# A nanobody on a Rhizobium PAS domain protein

The surface this nanobody covers is a patchwork of loops, helices and strands on a PAS domain-containing protein from an unclassified Rhizobium. All structures and binding effects described here come from computer prediction, with none measured at the bench.

The target, possibly a single domain of the protein: MSMSNTNFAAILKGMPQPYLVLDTDLMIVGASDAYLALTDRSLADIVGQNILVAFPENPDAEGTVEQGPLEVSLRHVIETGKPHEMAVIQYDIPQPGGRFTQKFWTPVHTPVLGDDGEIEYIIQNPMDVTESVLKAKEADAVFA

The starting nanobody: EVQLVESGGGLVQAGGSLRLSCVASGIDLDDRALAWYRQPPGNERDWVATIYKTSSNVADSVKGRFTVSRDNAKNTLYLQMNSLEPEDTATYYCWDYESRIWGQGTLVTVSS

This is the structural model for those sequences.
């Protein structure tokens, strides 16, 4: 067994893209600073929690976007060992006091394999597409 | 098929406690993410608490005062509310993440 001198925790933290790292029970094990800023959370508040518990849904969001696909996508990656790109979903960010900020995303989930070839982690890379979605909605409403 | 029925609301003095219950039918709570939300008069619904398997979390505004739990044998979700404040006045709803079904709500009124 060799030990690494590389500080991968600091590397993850400093990555310029928003990344969340989950284990196969969907427990949060780490995140980049970009992810924490994007979701307005601190690592101490979310590490060790299940992602569905740490990031509650806004149930009053428009019903045309499937609200449950996040868990389905994550379990699909676990089952297949292959990355999964989600379609645009609405996943509002919870705020202090229980309010939500409207957000739209195109998340990518990527498996991380251990030395034995078994899945050990999933990396979530959410891309915020809120501005694009809202601009499209405003254009439709003005010209309708 | 899926039904959620909240109970346990009422009028309580500030500093008091209430325990809300949400009895489920048509689903088995064992593998479900379940939540409590509340709607203060004239406002949108706010998230209060979520429980899934061994994980639970509550909103910052109620941390240390509210606890979410469940009893799978009774198919019931609970919200224990302690140290109640007038700003906790709301209709409280339970909600199932998968079916997206709401209960009818139970009113909690906290007087000063």

Numbering runs sequentially along each chain, without an antibody scheme. Each candidate makes one substitution in the reference, the best design so far.

## S55R

The binder's CDR2 Ser55 hydrogen-bonds to the backbone of target Asn50 and rests on Val53. Does the S55R candidate hold on as well as before? No, it is predicted to hold less well. No reliable pose emerges, perhaps because arginine is too long for this spot.

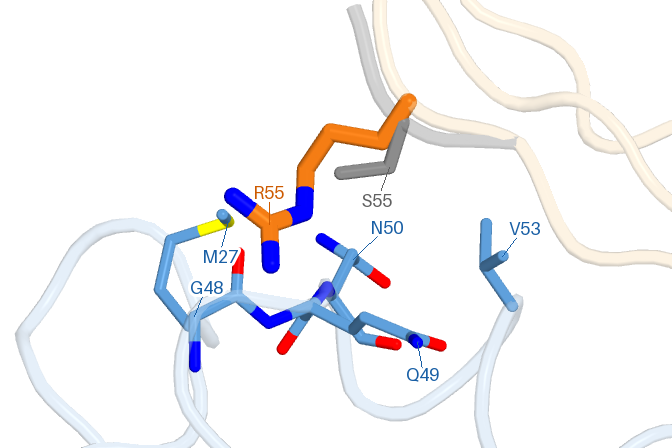
S55R laid onto the earlier pose near target Asn50 and Val53, with the old side chain gray, the new one orange and the target blue. These views use one predicted model apiece and draw its polar contacts as dashes; the description keeps to bonds found in a majority of the models.

## R100Y

In CDR3, Arg100 forms a salt bridge with target Glu57 and touches Gln67. Can you tell me whether R100Y improves affinity? No, predicted affinity drops. The binder's placement becomes uncertain, plausibly because tyrosine cannot replace the charge.

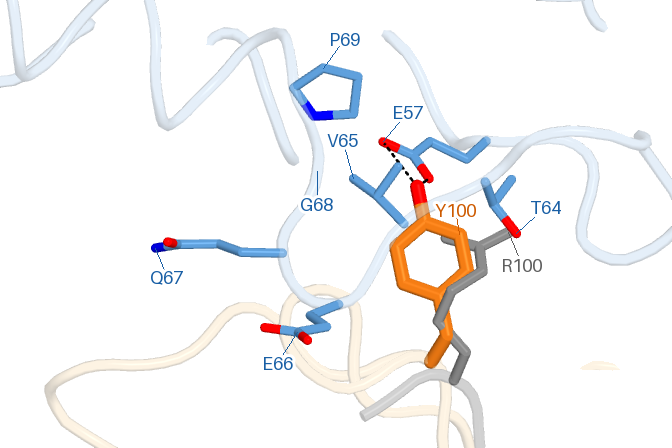
R100Y near target Glu57 and Gln67.

## K53G

CDR2's Lys53 sits close to target Arg75, another positive charge. Is K53G likely to make the binder stickier? Yes, much stickier by prediction, and it becomes the reference. Glycine makes no lasting contact, so relief from repulsion probably explains the gain. Binder Arg45 also acquires a salt bridge with target Asp60.

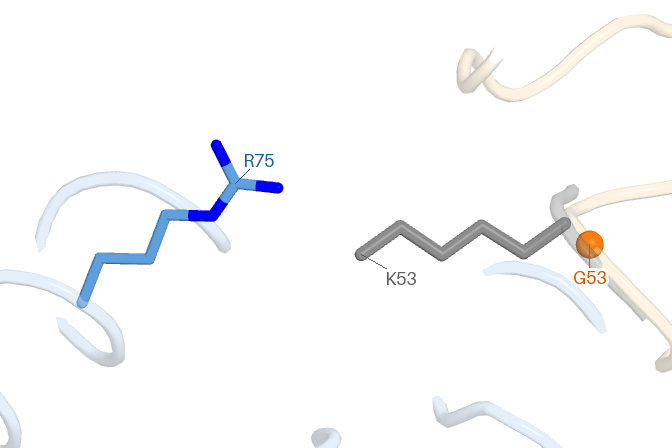
K53G near target Arg75.

## R100Q

Binder Arg100 still pairs with target Glu57. Does R100Q keep the same grip? No, the modelled grip weakens. Glutamine lies against target Val65 but, being neutral, cannot form the salt bridge.

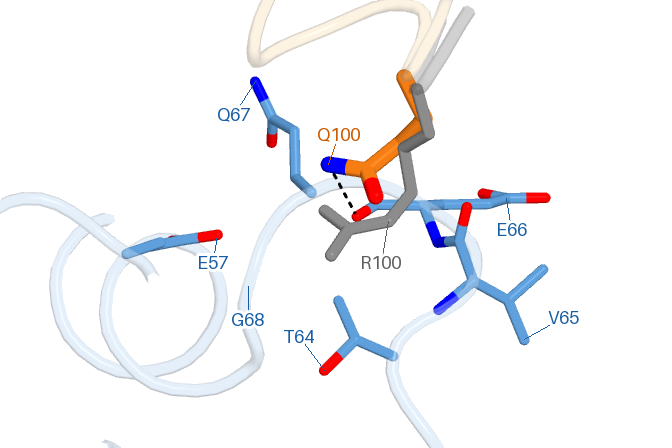
R100Q near target Glu57 and Val65.

## Y52H

CDR2's Tyr52 touches target Asn50 and Leu52 and hydrogen-bonds to Glu71 and Arg75. Would you say Y52H raises affinity? No, computed affinity falls. Histidine keeps only Asn50, apparently too short to reach the polar partners, and a new contact between binder Asn57 and target Val53 does not compensate.

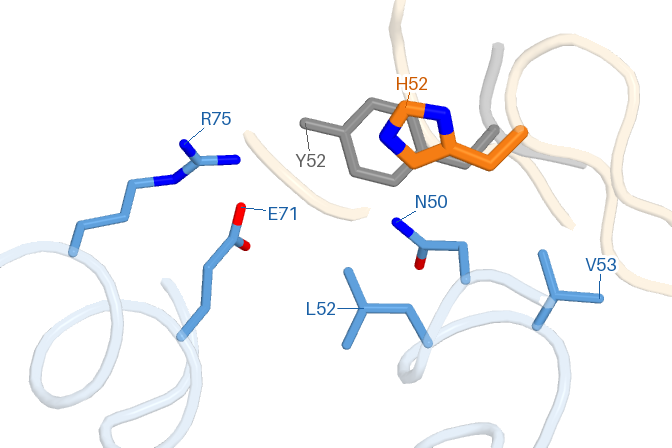
Y52H near target Asn50, Leu52, Glu71 and Arg75.

## R100G

R100G removes the binder side chain that pairs with target Glu57. Is a stickier binder likely? No, the prediction is far less sticky. The model cannot settle on a pose, consistent with losing both charge and reach.

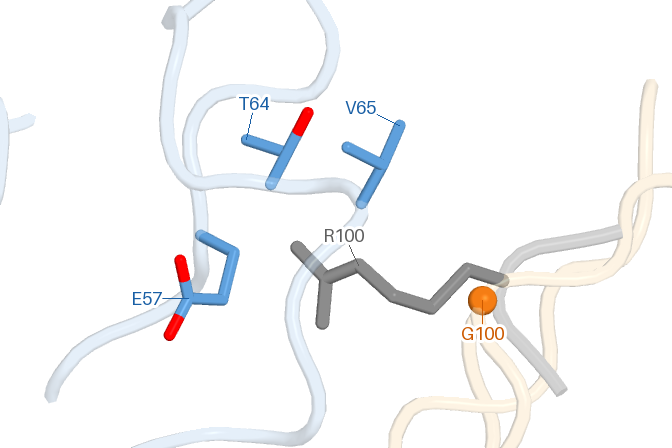
R100G near target Glu57.

## Y97R

CDR3's Tyr97 lies against target Glu57 and hydrogen-bonds to its backbone. Does the Y97R candidate hold on as well? Yes, it is predicted to hold far better, and it becomes the reference, retaining K53G. Arginine forms salt bridges with target Glu57 and Glu71, touches Leu52 and hydrogen-bonds to Tyr91. A long, positive side chain seems well suited to bridging these acids.

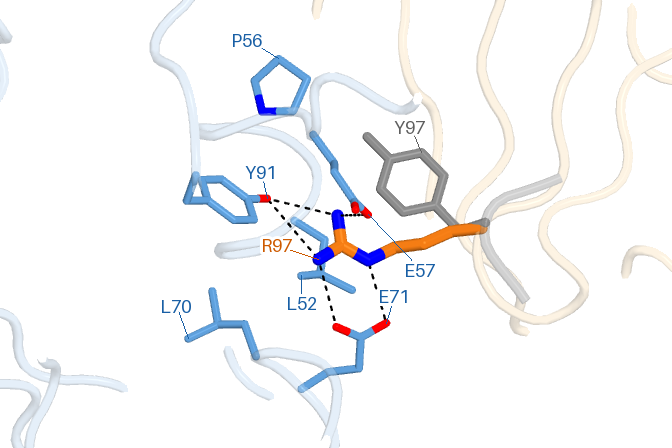
Y97R near target Leu52, Glu57, Glu71 and Tyr91.

## A59W

CDR2's Ala59 only grazes target Pro96 and Gly98. Do you think A59W improves affinity? No, predicted affinity declines. Tryptophan covers target Pro96 through Gly98, but its bulk may displace neighbors. Binder Arg45 loses its salt bridge, Asp46 leaves target Arg99, and binder Asp60 loses its backbone hydrogen bond to Pro96.

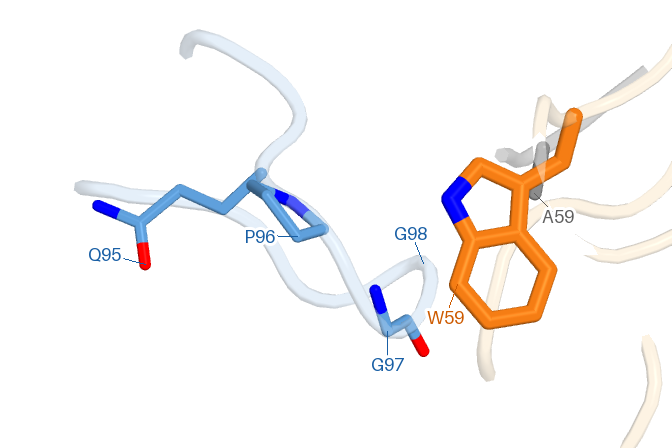
A59W near target Pro96, Gly97 and Gly98.

## N57H

CDR2's Asn57 rests against target Gln49. Should N57H make the binder stickier? No, stickiness is predicted to be about unchanged, so the reference stays. Histidine keeps Gln49, touches target Val53 and hydrogen-bonds to Arg41. Why these additions bring no benefit is unclear.

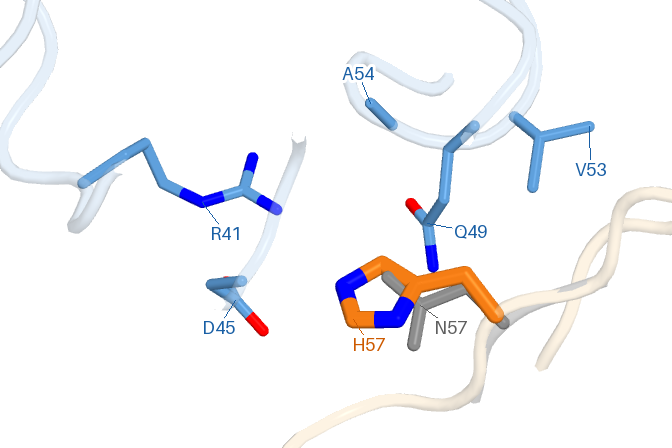
N57H near target Arg41, Gln49 and Val53.

## T50F

CDR2's Thr50 sits against target Val53. Does T50F hold the target as firmly? No, the computed hold is much weaker. Phenylalanine adds contact with target Pro56, while binder Arg97 loses its hydrogen bond to Tyr91. The ring may crowd a space that fits threonine.

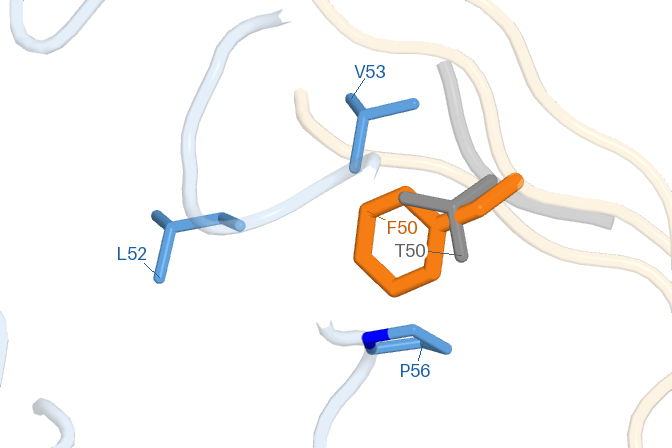
T50F near target Val53 and Pro56.

## R97F

Binder Arg97 bridges target Glu57 and Glu71 and contacts Leu52 and Tyr91. Can you say whether R97F improves affinity? No, predicted affinity drops steeply. Phenylalanine touches only target Gln67, and the missing salt bridges are the likely cost.

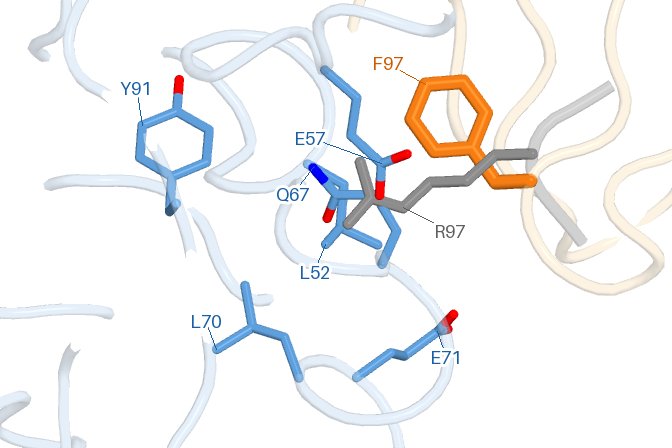
R97F near target Glu57, Gln67 and Glu71.

## W95G

CDR3's Trp95 lies against target Glu57 and Pro59. Is W95G likely to be stickier? No, it is expected to be far less sticky. No dependable pose remains, suggesting that the broad ring helps seat the binder on this loop.

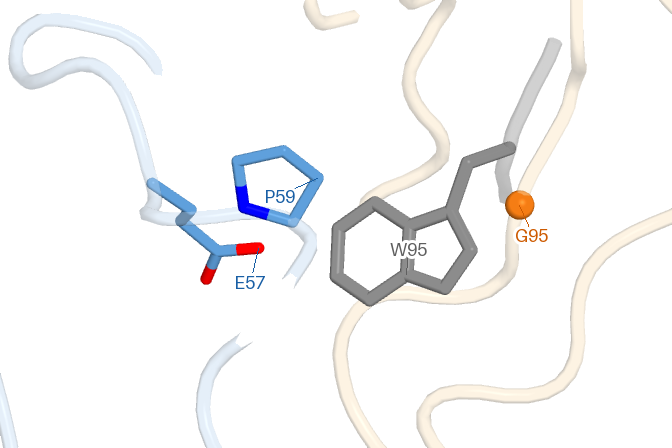
W95G near target Glu57 and Pro59.

## R97W

R97W puts a large ring where the binder's arginine pairs with target Glu57 and Glu71. Does this candidate hold on as well? No, its predicted hold is far poorer. Tryptophan touches target Pro56 and Glu57, while binder Trp95 loses contact with Glu57. As with tyrosine and phenylalanine, aromatic bulk seems a poor replacement for charge.

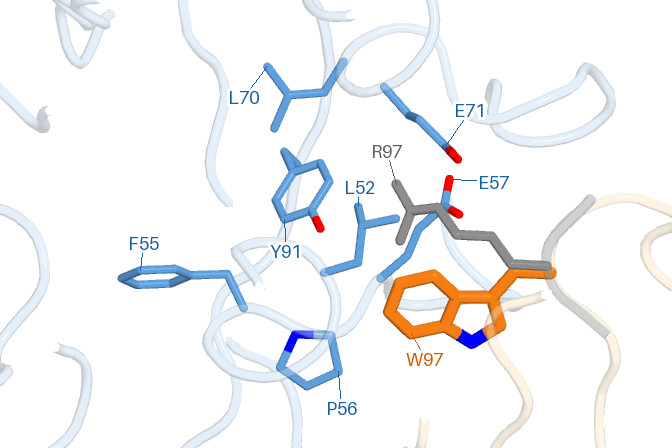
R97W near target Pro56, Glu57 and Glu71.

## R100T

Binder Arg100 was last seen paired with target Glu57. Would R100T improve affinity? No, modelled affinity falls sharply. Threonine finds no consistent partner, and binder Asp60 and Ser61 lose their backbone hydrogen bonds to target Pro96. Short, neutral side chains appear especially costly here.

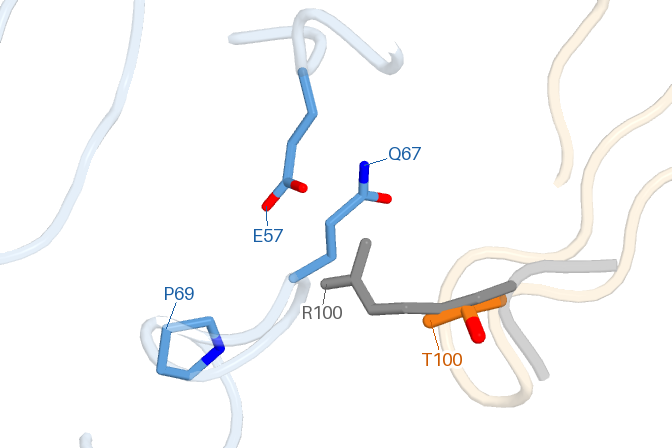
R100T near target Glu57 and Gln67.

## S55W

Binder Ser55 nestles against target Asn50 and Val53, hydrogen-bonding to the Asn50 backbone. Is S55W likely to add stickiness? No, it is predicted to be much less sticky. Tryptophan reaches target Met27, but the hydrogen bond goes and the pose shifts. Binder Tyr37, Arg45 and Asp46 lose contacts with target Phe100, Asp60 and Gly98, respectively. Like arginine, it is probably too large.

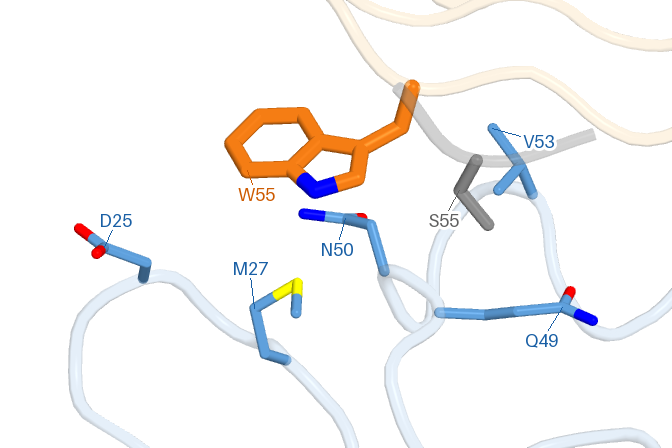
S55W near target Met27, Asn50 and Val53.

## A33L

CDR1's Ala33 just brushes target Leu52. Does the A33L candidate hold on as well as before? Yes, and better still by prediction, making it the reference. Leucine packs against Leu52, plausibly filling a hydrophobic gap. Binder Asn43, Arg45 and Asn57 gain contacts with target Arg99, Asp60 and the Val53 backbone, respectively, although Trp95 leaves Glu57 and Arg97 loses its bond to Tyr91.

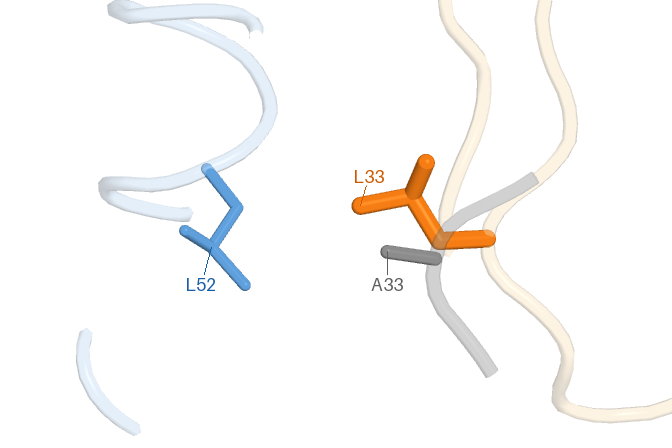
A33L near target Leu52.

## The resulting design

The best design carries K53G, Y97R and A33L. It is predicted to bind far better than the start, with a confidently modelled interface.

Its sequence: EVQLVESGGGLVQAGGSLRLSCVASGIDLDDRLLAWYRQPPGNERDWVATIYGTSSNVADSVKGRFTVSRDNAKNTLYLQMNSLEPEDTATYYCWDRESRIWGQGTLVTVSS

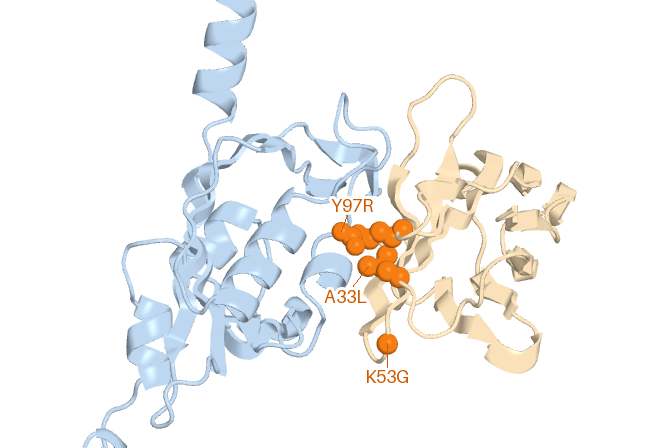
The final complex, with the target pale blue, the binder pale orange and the side chains that differ from the start as orange spheres.

## What this target wants

The predictions favor positive charge near target Glu57 and Glu71, supplied by arginine at binder position 97, and its removal at position 53, beside target Arg75. Arginine also beats every replacement tried at 100, although in the final model it contacts target Val65 instead of Glu57, so the salt bridge may not be the whole explanation. Likewise, tyrosine is preferred to histidine at 52 but ends up touching only target Asn50.

Hydrophobic contacts appear to need the right size: binder Leu33 on target Leu52, Trp95 on Pro59, and the small Thr50 and Ser55 on Val53. The framework, left unchanged, carries much of the remaining interface. Its Tyr37, Trp47 and Trp102 cover target Pro56, Pro59 and Phe100 between them, while Arg45 and Asp46 pair with target Asp60 and Arg99.

The predictions argue against bulky side chains at binder positions 50, 55 and 59, aromatic rings at 97, neutral residues at 100 and glycine at 95. Extra contact alone is a poor guide, since a larger side chain can touch more of the target while costing interactions elsewhere.